Researcher: How does a nanobody grip a mostly helical surface rich in small and hydrophobic side chains, with charged groups scattered among them? The target is a KEOPS complex subunit from a Candidatus Bathyarchaeota archaeon, possibly just one domain of it.

Target: MGWLVRGLERATLKLKYPSRRIAEAIALAITPDNEKAPPGLRIETQIENSNLIASVYCERGLDSLTATLDDLLACIQAAERVLSATQHAQKASQL

Starting nanobody: QVQLQESGGGLVQPGGSLTLSCAASGYTISGWIVGWFRQAPGKENEGVAAISPNGNVTTYADSVKGRFTISRDNAKDTVYLRMNSLKPEDTAIYYCASVRYGLSRSGRLEYWGQGTQVTVSS

Predicted complex (target, then binder):
Amino acid sequence: MGWLVRGLERATLKLKYPSRRIAEAIALAITPDNEKAPPGLRIETQIENSNLIASVYCERGLDSLTATLDDLLACIQAAERVLSATQHAQKASQL
Amino acid sequence: QVQLQESGGGLVQPGGSLTLSCAASGYTISGWIVGWFRQAPGKENEGVAAISPNGNVTTYADSVKGRFTISRDNAKDTVYLRMNSLKPEDTAIYYCASVRYGLSRSGRLEYWGQGTQVTVSS
């Protein structure tokens, strides 16, 4: 798990959901407008079947990447709670 | 100041209808997941309905499917819960909540309203 400092760090999350439409709803809530993002920080999302793939690209150092990941995961959890609190097929995603 | 405000609650007879509103102020509700939750006396908070940022995905608790409809009007920064065929079991304080990731701010943004009372009683 080491990383080499080149000014760019990357982390990728893959999350499985009960359906593609749920994954898309989560993606919409967590995908920022990267043109308004702080310099050196970008978040991209992609849907693959019913999986959400979220990638964080960070040139602001490992502490910043880690803080961004923590915040993103907390937001994903909150979004899942809002949507899945009304789901009875309750395959609650764990992060 | 950022706020969600519920309105439209009240007393209604069984079989009646109400429409709740959840109005956002201080921010634009588009881009946010919004949910309605309720808490009856002596019970835990439970999810009722939720709607995706663009409105394309809606979810409902089984106990309200077919009777309740969630919708949103992003131009008015408002989300609605239309409640039909109300039952005494629907009596609760109803809360709306919105969630989004705030990249230019630190982390998760989550706002809750203060609640509106719905009472279904003969």

Modeller: It needs to cover nonpolar surface without crowding it or stranding polar groups away from water. Every structure and outcome here is a computed prediction, with nothing measured. Numbering runs sequentially along each chain, without an antibody scheme. Each variant is compared with the template, the best design up to that point.

Researcher: What does the substitution Y101F do in the binder's CDR3?

Modeller: It scores above the starting design and becomes the template. Like tyrosine, phenylalanine makes a backbone hydrogen bond with target A29 and lies against I30, I43, D71, L72 and C75. It also reaches P32. This largely nonpolar pocket probably suits a ring with no hydroxyl to bury.

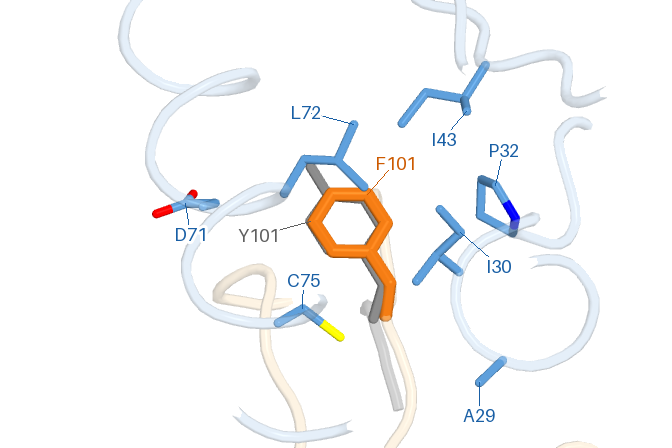
Y101F amid target A29, I30, P32, I43, D71, L72 and C75, with the old side chain gray, the new one orange and the target blue. Dashes in these pictures mark polar contacts in a single prediction; the text goes by what most predictions agree on, which may be fewer bonds.

Researcher: And G35L in CDR1 with A50P in CDR2?

Modeller: The pair scores far below the template. Both enlarged residues press on target V82, and P50 adds A85. The nanobody shifts, its F37 leaving V82 and its V99 leaving target A78 and A79. Added bulk may pry the surfaces apart, though proline could also distort the strand.

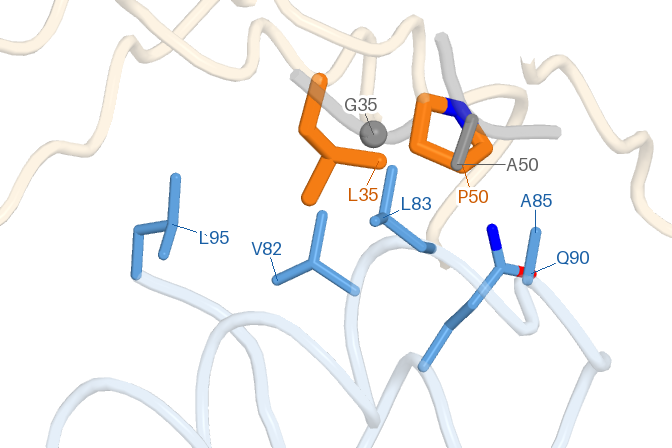
A50P and G35L near target V82, L83 and A85.

Researcher: What about F101Q and S104Y, both in CDR3?

Modeller: This variant scores far below the template. Binder F101 fills the pocket and S104 only grazes target K36, but after the change no reliable binding arrangement emerges. Losing the ring is a plausible cause, although the tyrosine may contribute.

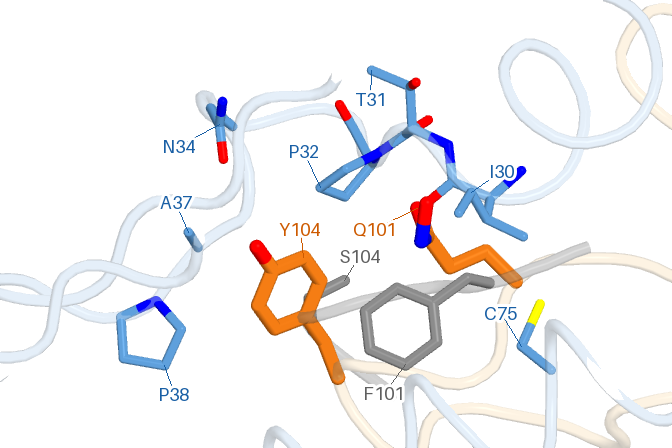
F101Q and S104Y with target I30, T31, P32, N34 and C75.

Researcher: Suppose two tryptophans go in, P53W in CDR2 and R108W in CDR3?

Modeller: Together they score far below the template. Binder P53 rests on target L28 and A29, and R108 on A74, C75 and A78. The variant's placement is too uncertain to read contacts from. Either large ring might be hard to fit against these helices.

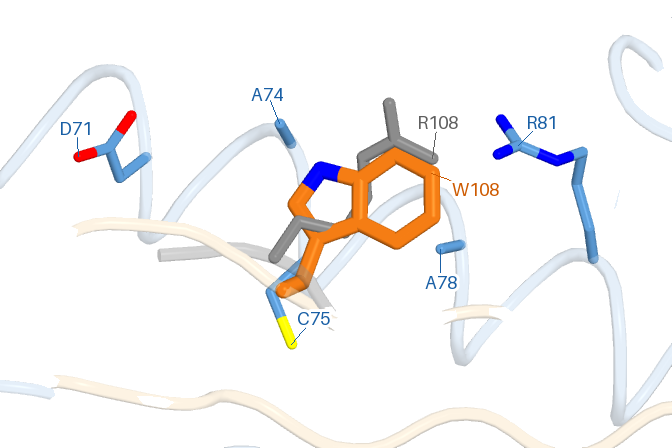
R108W beside target A74, C75, A78 and R81.

Researcher: What if P53W is paired with F101M?

Modeller: That also scores far below the template, again without a trustworthy placement. It alters both the proline against target L28 and A29 and the ring in the pocket. P53W is common to both tryptophan variants, which makes it suspect without isolating it.

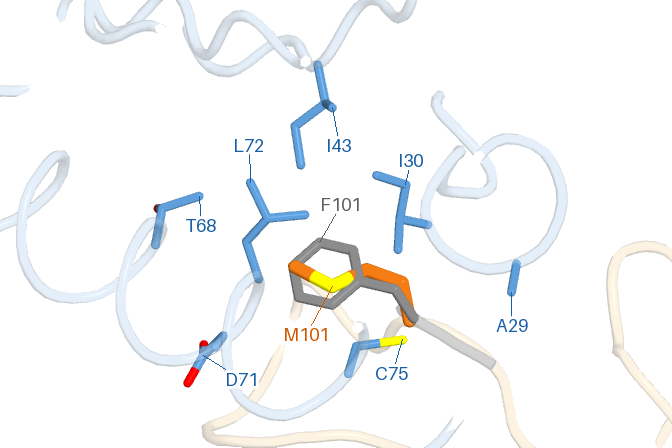
F101M among target A29, I30, I43, L72 and C75.

Researcher: And F101M with V34L in CDR1?

Modeller: The result scores far below the template. Binder residue 34 only brushes target V82, before and after. M101 keeps the backbone bond and most pocket neighbours but loses P32, while binder R108 leaves target A78. A flexible chain may fill the pocket less well than a flat ring, or L34 may disturb the nanobody's core.

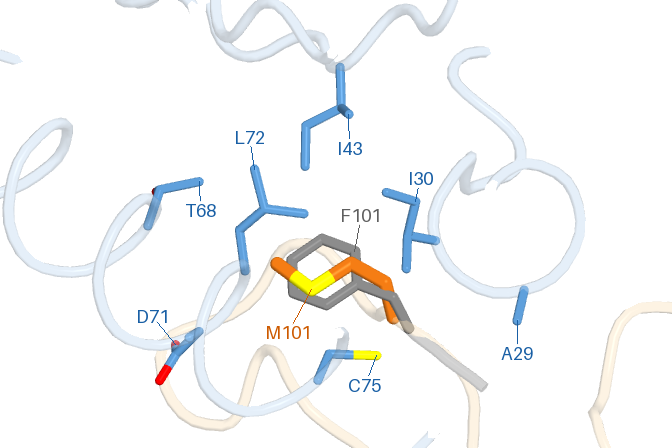
F101M with target A29, I30, I43, D71, L72 and C75.

Researcher: How about I33L in CDR1 with S106F in CDR3?

Modeller: This pair scores above the template, and both substitutions carry forward. L33 keeps target A79, V82 and L83 but gives up I26 and A29. S106 skims target D71, whereas F106 finds no consistent partner. A few contacts elsewhere disappear too, so the contacts don't explain the gain, and neither substitution can take sole credit.

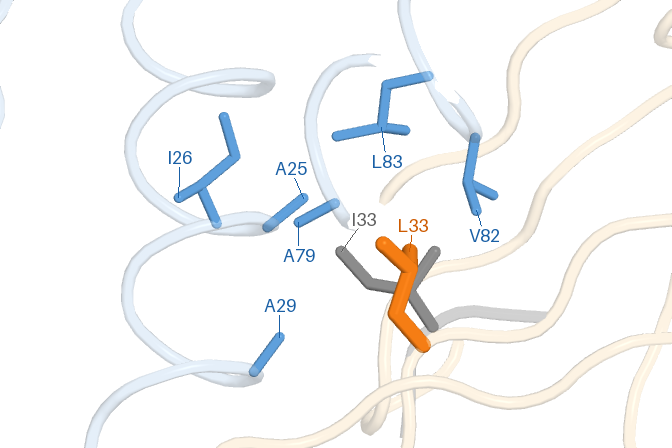
I33L near target I26, A29, A79, V82 and L83.

Researcher: What does V57I do in CDR2?

Modeller: It scores level with the template, so valine stays. Isoleucine keeps target R21 and A25 and adds E24, while binder N54 loses target L28. The extra carbon seems merely to trade one contact for another.

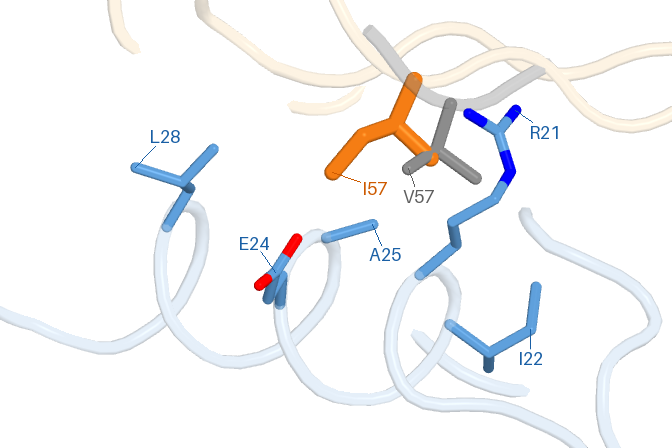
V57I beside target R21, E24, A25 and L28.

Researcher: And G35M with R108L?

Modeller: They score far below the template. L108 keeps arginine's contacts with target C75 and A78 and removes a positive charge near target R81, which ought to help. But M35 pushes against target V82 and A85, and binder L33 and F37 both lose V82. As with G35L, I suspect crowding where glycine leaves room.

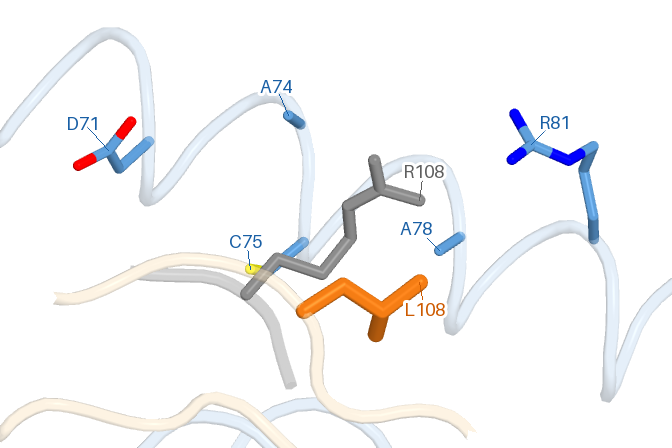
R108L next to target C75, A78 and R81.

Researcher: What happens with N56Q in CDR2?

Modeller: Its score is about even with the template, which stays unchanged. Asparagine hardly reaches target R21, while the glutamine variant forms a hydrogen bond to it involving the backbone. Such a bond may gain little over bonding to water.

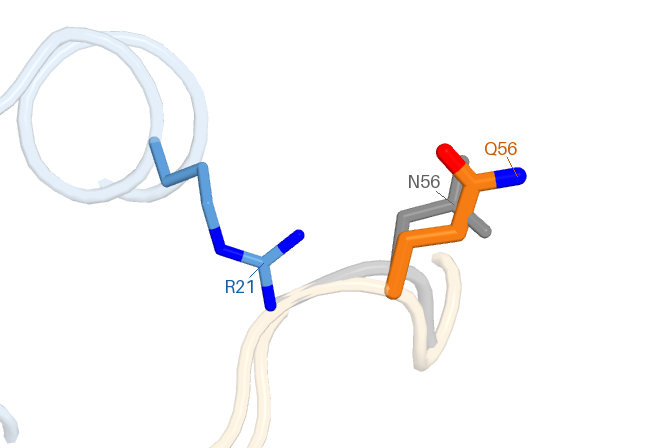
N56Q near target R21.

Researcher: And R100S in CDR3?

Modeller: That scores below the template. Arginine lightly touches target A29, T31, D33 and C75; serine retains only A29 and C75. Binder V99 gains target A79, but binder R108 loses A78. The long cation may offer attraction to the acidic D33, or help hold CDR3 in shape.

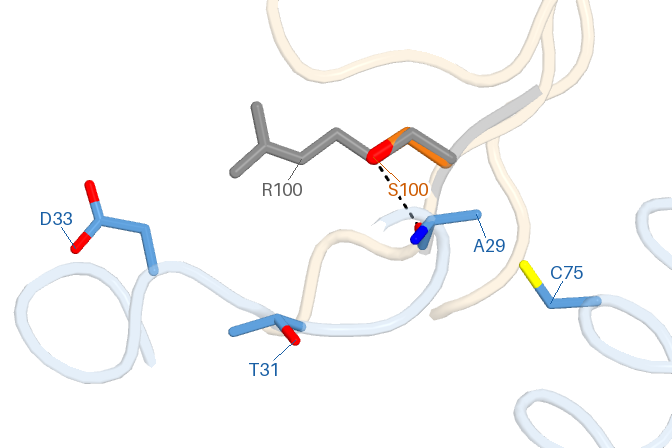
R100S with target A29, T31, D33 and C75.

Researcher: What if L33I and F101Y restore those two starting residues?

Modeller: The double reversal scores far below the template. I33 regains target I26 and A29, and other contacts appear, while Y101 loses target P32. More contacts evidently need not make a better design. The result fits the earlier preference for phenylalanine, though the share due to position 33 is unknown.

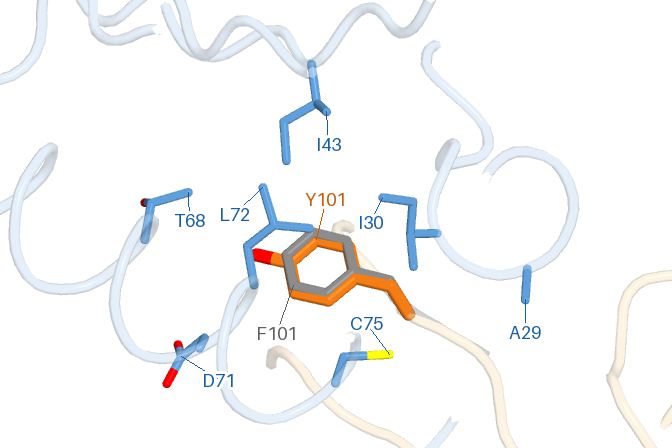
F101Y among target A29, I30, I43, D71, L72 and C75.

Researcher: How does A50L fare with R108M?

Modeller: It scores far below the template, with no dependable placement on the target. Binder A50 already sits against target V82 and L83, so leucine may not fit. Replacing R108, which lies along target C75 and A78, could also matter.

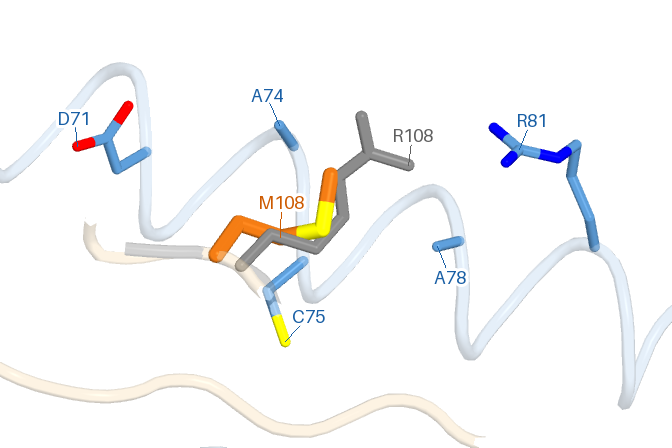
R108M beside target C75, A78 and R81.

Researcher: What about F101Q on its own?

Modeller: Alone, it scores far below the template. Glutamine loses the backbone bond and the pocket contacts, leaving just a glancing touch on target A29. This isolates position 101. A polar amide is probably costly to bury among target I30, I43 and L72, and without the ring even the backbone pairing goes.

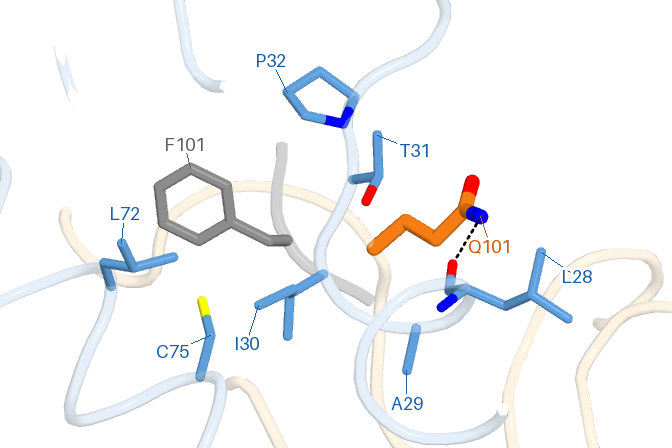
F101Q near target A29, I30, P32, L72 and C75.

Researcher: And V99W in CDR3?

Modeller: Tryptophan scores far below the template's valine. Valine sits on target A78, whereas the large ring contacts V82 instead, and binder R108 also loses A78. A small alanine lets the helix come close, so there is probably room opposite it only for a compact side chain.

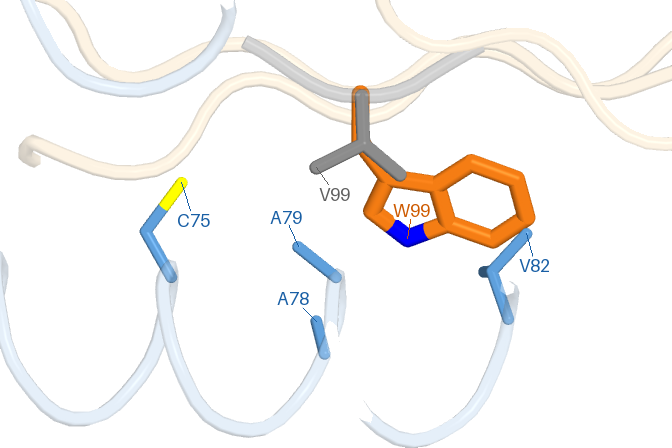
V99W against target C75, A78, A79 and V82.

Researcher: What do A50S and F101N do together?

Modeller: They score far below the template. S50 loosens from target V82 and L83, and N101 loses the pocket and the backbone bond, only skirting target L28, A29 and T31. The nanobody shifts, taking its R108 off target C75 and A78. Both substitutions put polar groups against nonpolar surface, and F101Q suggests the amide could be damaging enough alone.

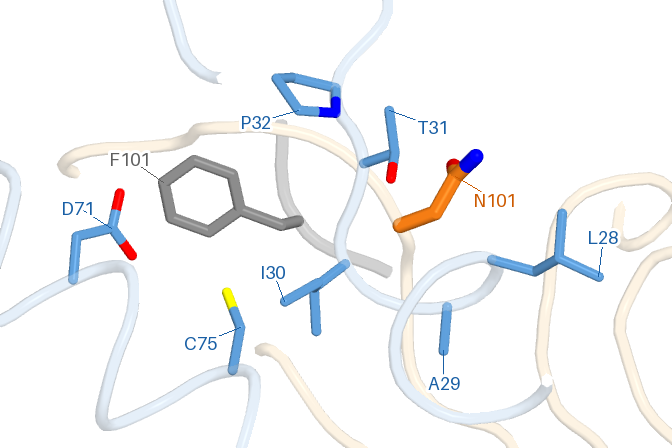
F101N near target L28, A29, I30 and T31.

Researcher: And A50D with V57I?

Modeller: This combination scores far below the template. I57 again adds target E24 as binder N54 loses L28. D50 stays against target V82 and L83 and gains a hydrogen bond to T86. Since V57I alone is neutral, aspartate is the likely cause: that bond probably cannot repay burying a charge against hydrophobic residues.

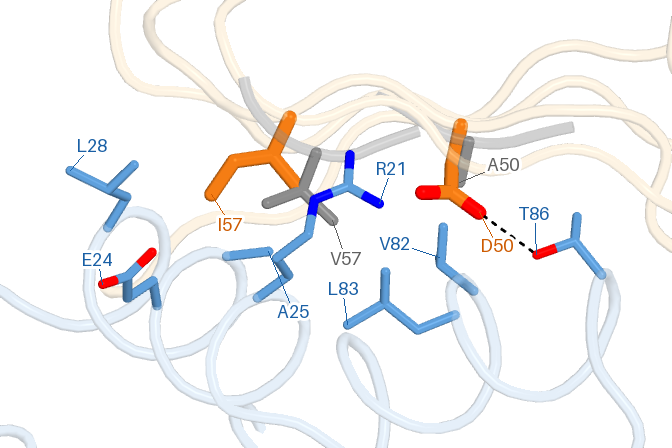
V57I and A50D with target R21, E24, A25, V82, L83 and T86.

Researcher: What about G35S with L103I in CDR3?

Modeller: The variant scores far below the template. S35 presses on target V82, which glycine scarcely meets. I103 contacts target K36 in place of P32, and binder F101 loses P32 too, although F106 gains target T68. Either crowding at 35 or a rearranged CDR3 could be responsible.

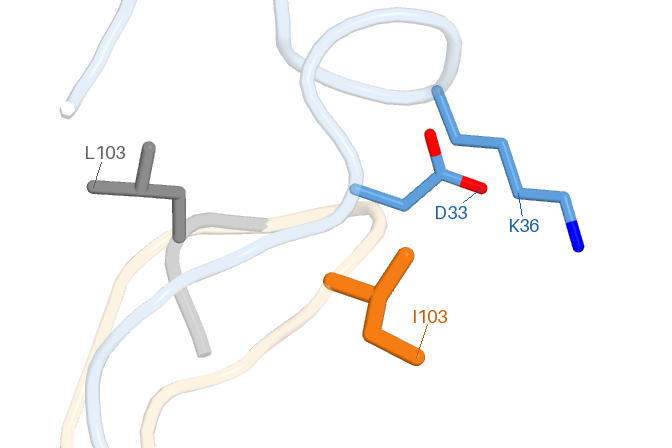
L103I near target D33 and K36, with the old binder laid onto the new pose.

Researcher: And two glycines, P53G and L103G?

Modeller: They score above the template and are both kept. Binder P53 rests on target L28 and L103 on P32, while the glycines only brush those residues. Reduced contact doesn't explain the gain. Glycine may let the loops settle with less strain, but the two effects cannot be separated.

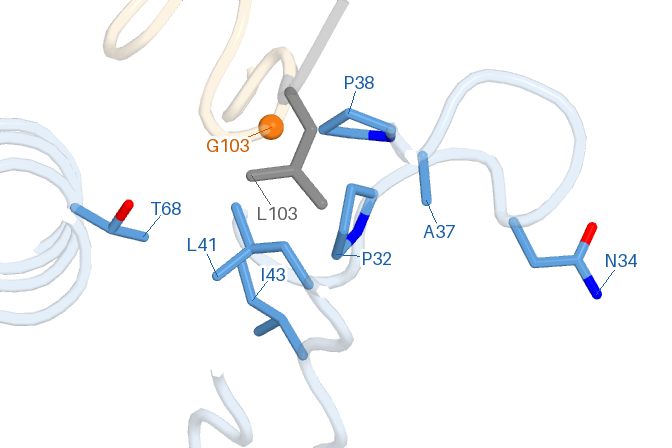
L103G near target P32, A37, P38, L41 and I43.

Researcher: Which design is best overall?

Modeller: That glycine variant, which carries I33L, P53G, Y101F, L103G and S106F. It scores far above the starting design, and its interface is predicted with confidence.

Final nanobody: QVQLQESGGGLVQPGGSLTLSCAASGYTISGWLVGWFRQAPGKENEGVAAISGNGNVTTYADSVKGRFTISRDNAKDTVYLRMNSLKPEDTAIYYCASVRFGGSRFGRLEYWGQGTQVTVSS

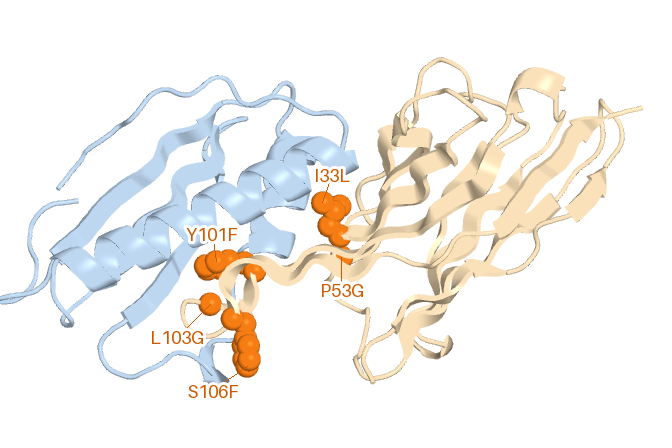
The final complex, with the target pale blue, the binder pale orange and the side chains that differ from the start as orange spheres.

Researcher: So what does this target want from a binder?

Modeller: The predictions favor phenylalanine at binder position 101, filling the pocket of target I30, P32, I43, D71, L72 and C75 while its backbone pairs with A29. They also favor a close nonpolar fit along the neighbouring helix: binder L33, F37 and A50 around target V82, compact V99 on A78, and glycine leaving room at 35. Binder S52, N54 and V57 cover target R21, A25 and L28, where a slightly larger residue at 57 adds nothing.

Arginine is favored over serine at binder 100, and in the final model it hydrogen-bonds to the backbone of target T31. Binder R108 lies along target A74, C75 and A78, and binder E110 forms a salt bridge with target R81, perhaps offsetting the repulsion between those arginines. Glycines at 53 and 103 are favored as a pair, as are L33 and F106.

The predictions argue against polar side chains at 101, tryptophan at 99 and charge at 50. Added bulk at 35, 50 or 53 and replacement of R108 also look unfavorable, though those appear only alongside other substitutions.